Q: An asparagine on one strand of the target, a DUF424 family protein, hydrogen-bonds to both backbone and side-chain positions of a nanobody's CDR3 loop. Numbering runs sequentially along each chain, not by an antibody scheme.

The target: MFYYKIHESHAGYLIAACDKSICGKTLKSKGLEFHVNPRFYKDKTASPTQMKKLLQIASSANLIGKDVVQLAVDLGLIDKENVIKIQGIPHAQVVVVQL

The starting nanobody: EVQLVESGGGLVQAGGFLRLSCELRGSISEFDAMAWFRQAPGKEREFVAGMNFDTQYAEFVKGRFTISRDNAKSTVYLQMSSLKPEDTAIYFCARSEFGSFISLESRYDYWGRGTQVTVSS

Predicted complex (target, then binder):
Amino acid sequence: MFYYKIHESHAGYLIAACDKSICGKTLKSKGLEFHVNPRFYKDKTASPTQMKKLLQIASSANLIGKDVVQLAVDLGLIDKENVIKIQGIPHAQVVVVQL
Amino acid sequence: EVQLVESGGGLVQAGGFLRLSCELRGSISEFDAMAWFRQAPGKEREFVAGMNFDTQYAEFVKGRFTISRDNAKSTVYLQMSSLKPEDTAIYFCARSEFGSFISLESRYDYWGRGTQVTVSS
Repeated sequence: MFYYKIHESHAGYLIAACDKSICGKTLKSKGLEFHVNPRFYKDKTASPTQMKKLLQIASSANLIGKDVVQLAVDLGLIDKENVIKIQGIPHAQVVVVQL
Repeated sequence: EVQLVESGGGLVQAGGFLRLSCELRGSISEFDAMAWFRQAPGKEREFVAGMNFDTQYAEFVKGRFTISRDNAKSTVYLQMSSLKPEDTAIYFCARSEFGSFISLESRYDYWGRGTQVTVSS
């Protein structure tokens, strides 16, 4: 289960999504800090099936969490070289190019 | 088109103050990451201060600088006090839309041309 929030950007709609278990936490590692801010990530909930549908129609996405990032990997949306881990938790930003 | 224009740099004596401004073309939200970086001659560009909903400062700032923003004016500020000669550098404003890692230079997509700050002894 995931939290997500839809934001309007200049390029369309961005999906901000996180694993429910980490929402509200502040993650730290050497030189990096990441706050999983509920104001950015938490509006509605989604099952894995619902999240896959959302990610397939989004213009872009900002994802934090092992499970939500894995969903985007499974969909072929993520270049793993662009994933940054903090406390072992992956973060990915995704831009969907629709041709 | 997004453009960032810095201003407020200049020559100041050690111990002095400056307020840098960065005007953006277009709107900003509280979740946009905005930051100041600086580059001294012969050195790599380094993070100074940045914010989205959260705020971060480089260790060397030690409470001397304050970043702030006025979203209605699409403007970001760096209030600098207790300036030292080692603060002499070109100061750059940077923006990342919905950016999550405030201190990472590579996550910033939009950059200004910079404003020179020179602190004399």

What kind of evidence describes this pair?

A: Every structure and outcome here is computed, and none is measured in an experiment.

Q: The first step is Glu30→Asp + Ser100→Thr + Arg107→Tyr. What do the original residues touch?

A: Glu30 in CDR1 has no steady partner. In CDR3, Ser100 lies against target Phe34 and hydrogen-bonds to that asparagine, Asn62, while Arg107 meets target Ile84 and bonds to Gln93. The combination is predicted to be deleterious. No reliable binding pose emerges, leaving the cause open.

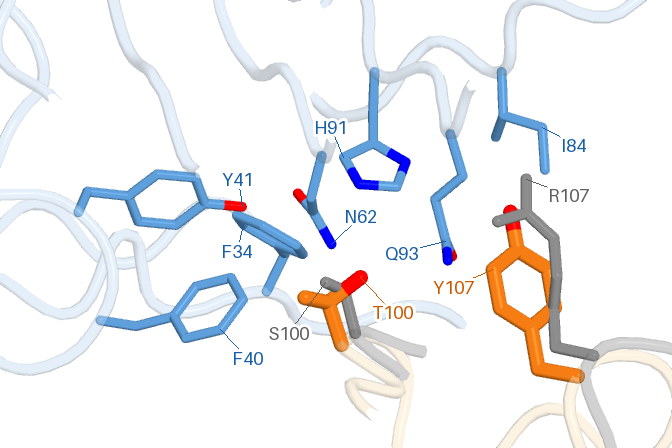
Ser100→Thr + Arg107→Tyr, with old side chains gray, new ones orange, and target residues including Phe34, Asn62 and Gln93 blue. Dashes in these pictures mark polar contacts in a single prediction; the description keeps to bonds found in a majority of the models.

Q: What about Phe31→Tyr + Arg107→Tyr?

A: Phe31 in CDR1 nestles against target His7, Arg39 and Phe40. Changing it alongside Arg107 is predicted to be deleterious, and the pose is uncertain. The added hydroxyl may fit poorly, or the arginine may be missed.

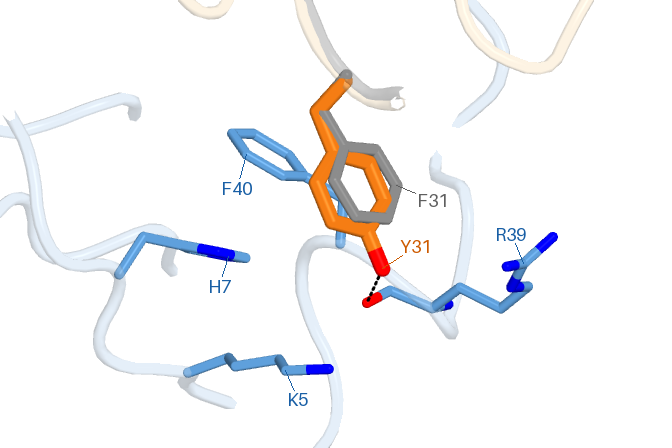
Phe31→Tyr beside target His7, Arg39 and Phe40.

Q: And Phe31→Trp + Asp54→Thr?

A: Asp54 in CDR2 rests on target His35. The pair is predicted to be neutral, so the start remains the running best. Trp31 keeps the phenylalanine's partners, suggesting room for a larger ring. Thr54 loses contact, but binder Phe53 picks up target His35 and Asn37, perhaps compensating.

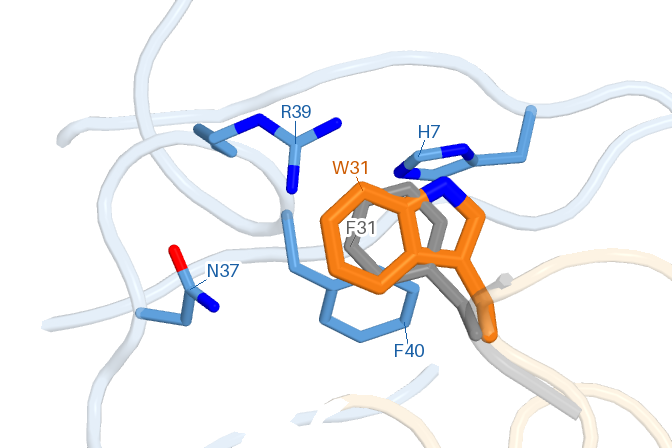
Phe31→Trp near target His7, Arg39 and Phe40.

Q: How does Phe101→Arg + Leu104→Val + Arg107→Ile fare?

A: All lie in CDR3. Phe101 contacts target Leu32, Phe34, Ile84 and His91, sharing Leu32 with binder Leu104. The step is predicted to be deleterious, with no dependable pose. Putting a charge into that largely hydrophobic patch is one plausible cost.

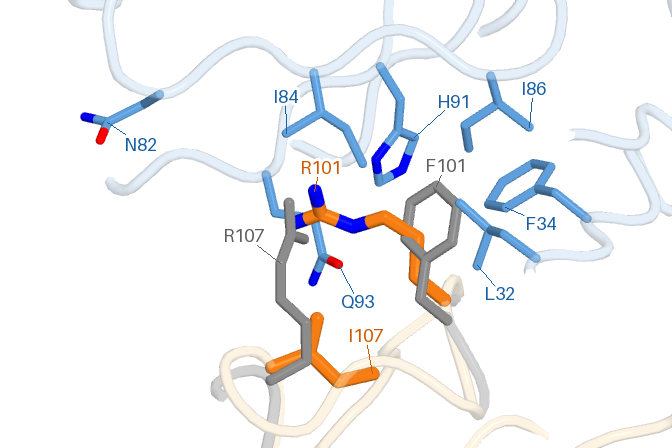
Phe101→Arg + Arg107→Ile with target Leu32, Phe34 and Ile84.

Q: Then Glu30→Asp + Phe31→Tyr + Arg107→Tyr?

A: This again alters the ring against target Phe40 and the arginine bonded to target Gln93. It is predicted to be deleterious. The placement is unresolved, and shortening binder residue 30 brings no evident rescue.

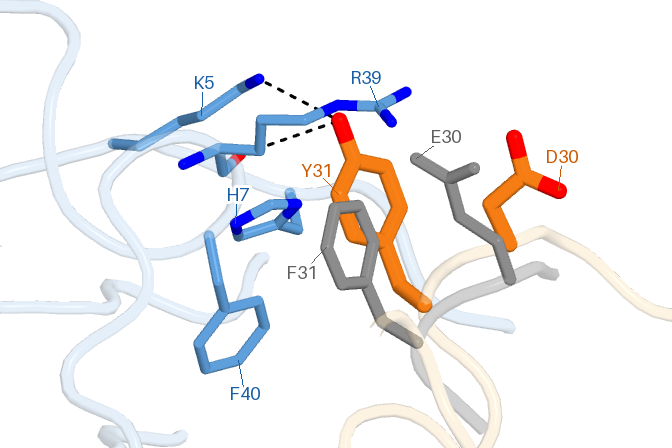
Glu30→Asp + Phe31→Tyr near target His7, Arg39 and Phe40.

Q: What does Glu97→Asp + Ser100→Lys do?

A: These CDR3 residues hydrogen-bond to target His10 and Asn62, respectively. Replacing them is predicted to be strongly deleterious. No clear pose remains; aspartate may fall short of its partner, and lysine may crowd a space suited to serine.

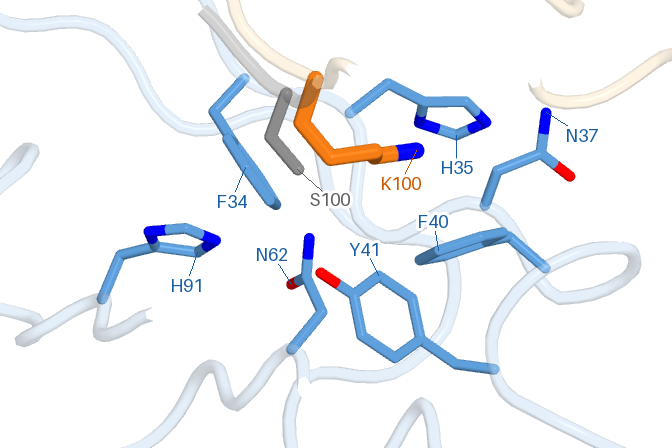
Ser100→Lys among target Phe34, Tyr41 and Asn62.

Q: And Phe31→Trp + Asp54→Ala + Arg107→Tyr?

A: The originals touch the target around Phe40, His35 and Gln93. The trio is predicted to be deleterious, with no trustworthy pose. Since Trp31 is tolerated earlier, suspicion falls on Ala54 or the recurring Tyr107, though neither is isolated.

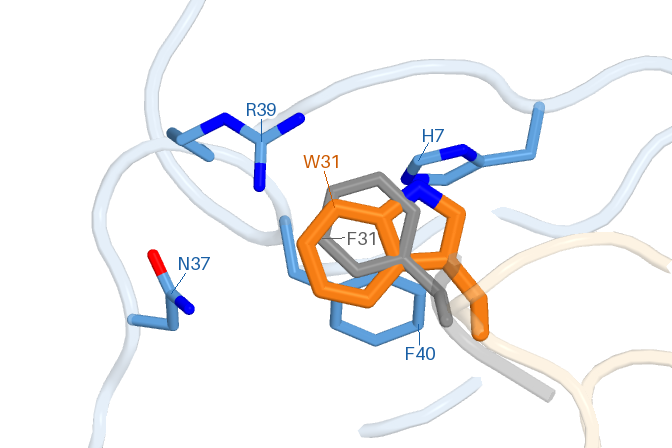
Phe31→Trp beside target His7, Asn37, Arg39 and Phe40.

Q: What happens with Phe53→Tyr + Ile102→Tyr?

A: Phe53 in CDR2 leans on target Arg39; Ile102 in CDR3 lacks a steady contact. The pair is predicted to be beneficial and becomes the running best. Tyr53 reaches target Phe40 as well, while Tyr102 stays unengaged.

The nanobody also shifts. Its Phe31 gains target Ser9 and Leu14, its Phe98 trades target Ser9 for Gln93, and its Phe101 and Leu104 lose contacts. The benefit may come from this reseating rather than either side chain alone.

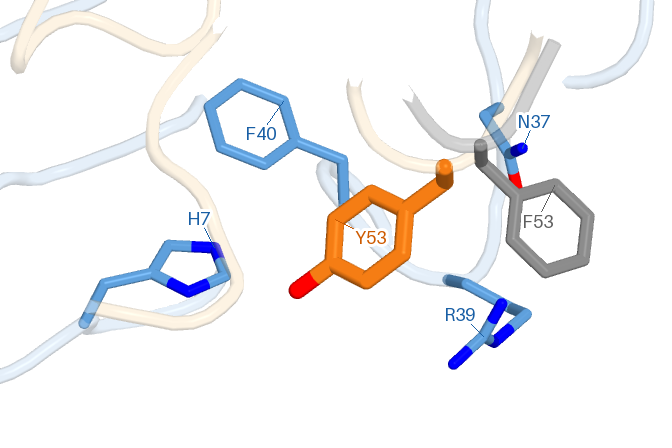
Phe53→Tyr beside target Arg39 and Phe40.

Q: From there, Tyr53→Phe + Ser100→Ala + Phe101→Trp?

A: Tyr53 covers target Arg39 and Phe40, Ser100 now only grazes the area around target Asn62, and Phe101 has no stable partner. The step is predicted to be deleterious. Phe53 adds target Asn37, Ala100 meets target Phe34, and Trp101 brushes the surface. These contacts don't explain the decline, though the removed hydroxyls might matter.

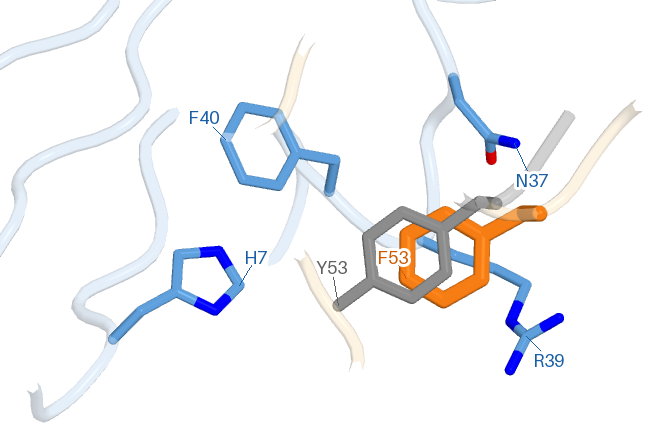
Tyr53→Phe near target Asn37, Arg39 and Phe40.

Q: What about Phe31→Leu + Tyr53→Ile + Phe98→Tyr?

A: The first two share target Phe40. Phe98 lies across target Ser60, Gln93 and Val95, with a backbone hydrogen bond to Asn62. This set is predicted to be strongly deleterious, without a settled pose. Aliphatic side chains may replace flat rings poorly, or Tyr98 may bury an unpaired hydroxyl.

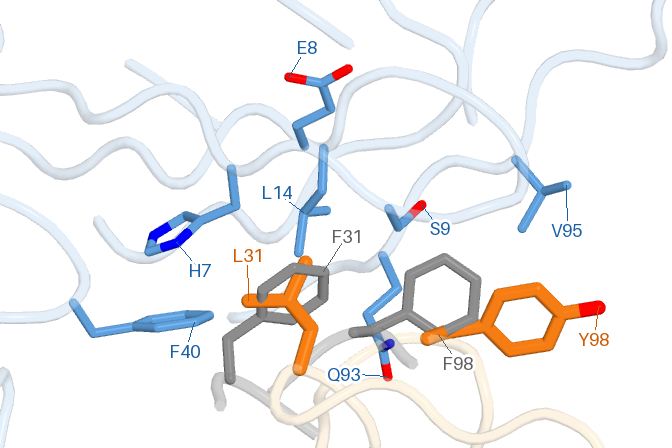
Phe31→Leu + Phe98→Tyr with target Leu14, Phe40 and Val95.

Q: And Phe98→Leu + Arg107→Gln?

A: Phe98 covers those same strand residues, and Arg107 now touches target Asn82 and bonds to its backbone. The changes are predicted to be deleterious. With the pose uncertain, lost ring surface and shorter reach are only possible explanations.

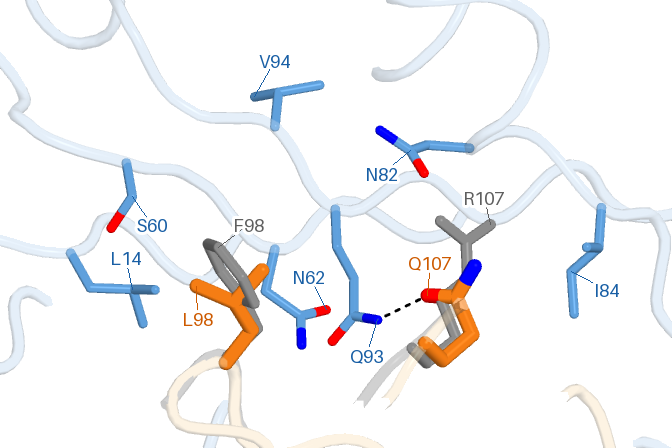
Phe98→Leu + Arg107→Gln near target Ser60, Asn82 and Gln93.

Q: How about Ser29→Tyr + Ser100→Thr + Phe101→Val?

A: Ser29 in CDR1 and Phe101 lack steady partners, and Ser100 touches only lightly. The step is predicted to be strongly beneficial, giving a new running best. Tyr29 lies against target Ser9 and His10, hydrogen-bonding to that histidine's backbone and side chain. Thr100 bonds to target Asn62 and Gln93 and meets His91, while Val101 skims target Phe34.

Elsewhere, binder Phe98, Tyr102 and Arg107 gain target Val94, Ile86 and His91, respectively. A new hold on the target's loop and a better-seated CDR3 may both contribute.

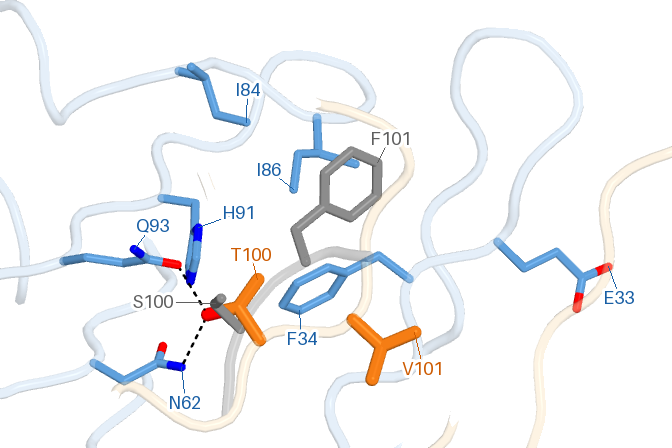
Ser100→Thr + Phe101→Val among target Phe34, Asn62, His91 and Gln93.

Q: What follows from Gln56→Asn + Ser96→Asn?

A: Gln56 in CDR2 bonds to the backbone of target Glu33, and Ser96 in CDR3 just brushes target Gln93. The pair is predicted to be beneficial and joins the running best. Asn56 keeps the backbone bond and adds target Leu32; Asn96 hydrogen-bonds to target Gln93.

Binder Asp54 and Tyr102 gain contacts with target His35 and His91, although binder Phe31, Phe98 and Thr100 shed some packing. Asparagine's short amide may have the appropriate reach at both sites.

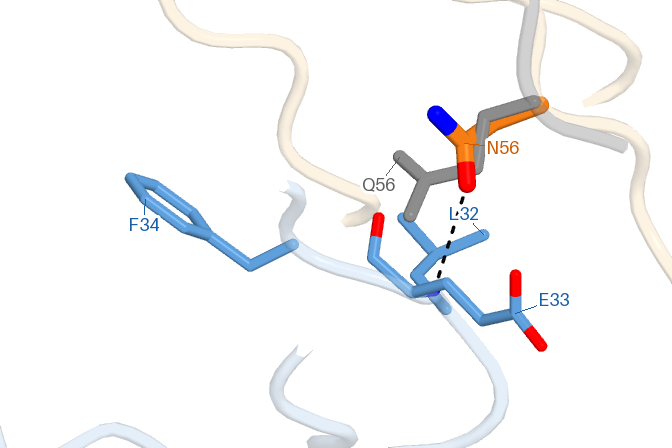
Gln56→Asn beside target Leu32, Glu33 and Phe34.

Q: And Thr100→Ser + Asp109→Gln?

A: Thr100 now touches target Phe34 and bonds to Asn62; Asp109 in CDR3 has no steady partner. This is predicted to be deleterious. Ser100 keeps both contacts and Gln109 makes none, so the contacts offer no explanation. Either change could affect loop shape.

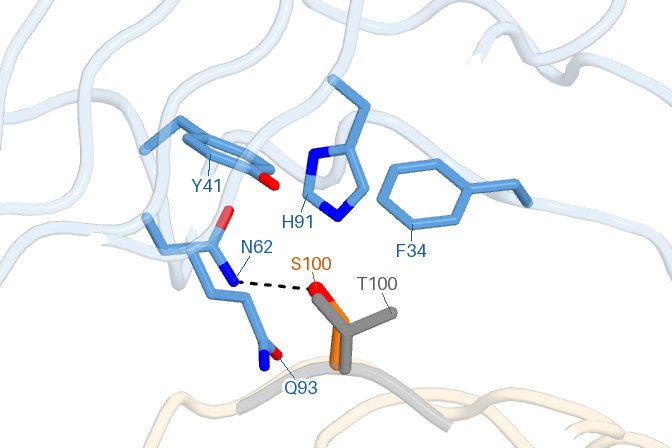
Thr100→Ser near target Phe34 and Asn62.

Q: What of Asp54→Thr + Asn96→His?

A: Asp54 hydrogen-bonds to target His35 and Asn37, and Asn96 to target Gln93. The pair is predicted to be strongly deleterious, leaving no credible pose. Thr54 appears in an earlier neutral step, so perhaps the aspartate matters more with its new bonds, or the bulkier His96 fits poorly.

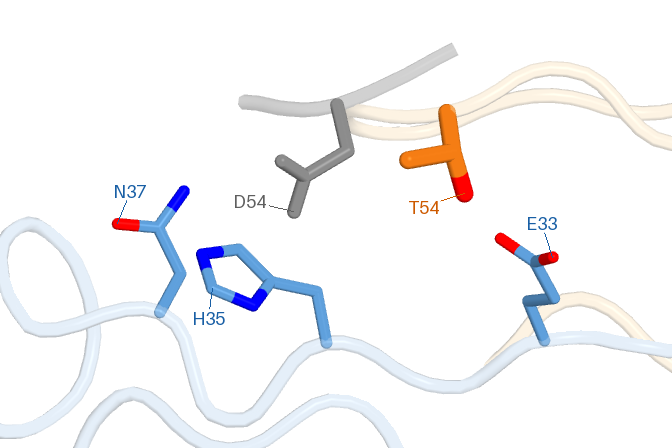
Asp54→Thr beside target Glu33, His35 and Asn37.

Q: And Tyr29→Asp + Glu30→Asp + Asp109→Gln?

A: Tyr29 holds target Ser9 and His10, Glu30 now forms a salt bridge with target Arg39, and Asp109 remains unengaged. The step is predicted to be strongly deleterious. Asp30 preserves the bridge, but Asp29 only grazes target Glu8. Losing the tyrosine is the likeliest cause, although Gln109, still without contact, may contribute.

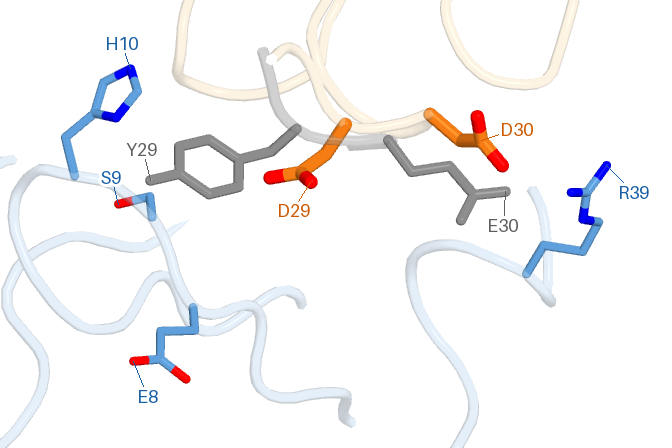
Tyr29→Asp + Glu30→Asp with target Glu8, Ser9, His10 and Arg39.

Q: Which design is best overall?

A: The one carrying Ser29→Tyr + Phe53→Tyr + Gln56→Asn + Ser96→Asn + Ser100→Thr + Phe101→Val + Ile102→Tyr. Together these are predicted to be strongly beneficial relative to the start, with a confidently modelled interface.

Its sequence: EVQLVESGGGLVQAGGFLRLSCELRGSIYEFDAMAWFRQAPGKEREFVAGMNYDTNYAEFVKGRFTISRDNAKSTVYLQMSSLKPEDTAIYFCARNEFGTVYSLESRYDYWGRGTQVTVSS

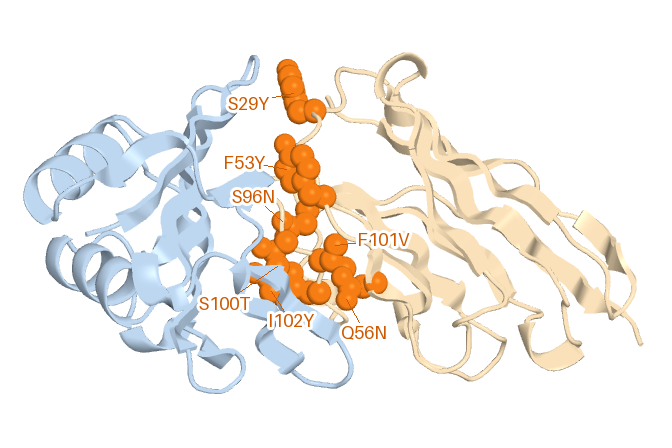
The final complex, with target pale blue, binder pale orange, and side chains differing from the start as orange spheres.

Q: What does this target want from a binder?

A: The predictions favor aromatic packing: binder Tyr29 on target Ser9 and His10, binder Phe31 and Tyr53 around target Phe40, binder Phe98 across target Ser60 and Val95, and binder Tyr102 on target His91 and Gln93.

They also favor compact hydrogen-bonding side chains, with binder Asp54, Asn56, Asn96 and Thr100 meeting target His35, the Glu33 backbone, Gln93 and Asn62, respectively. An acid at binder position 30 pairs with target Arg39.

They disfavor combinations that strip the binder's rings at 29, 31, 53 or 98, put positive charges at 100 or 101, or replace Arg107. Because the changes come in groups, each single-position preference remains an inference.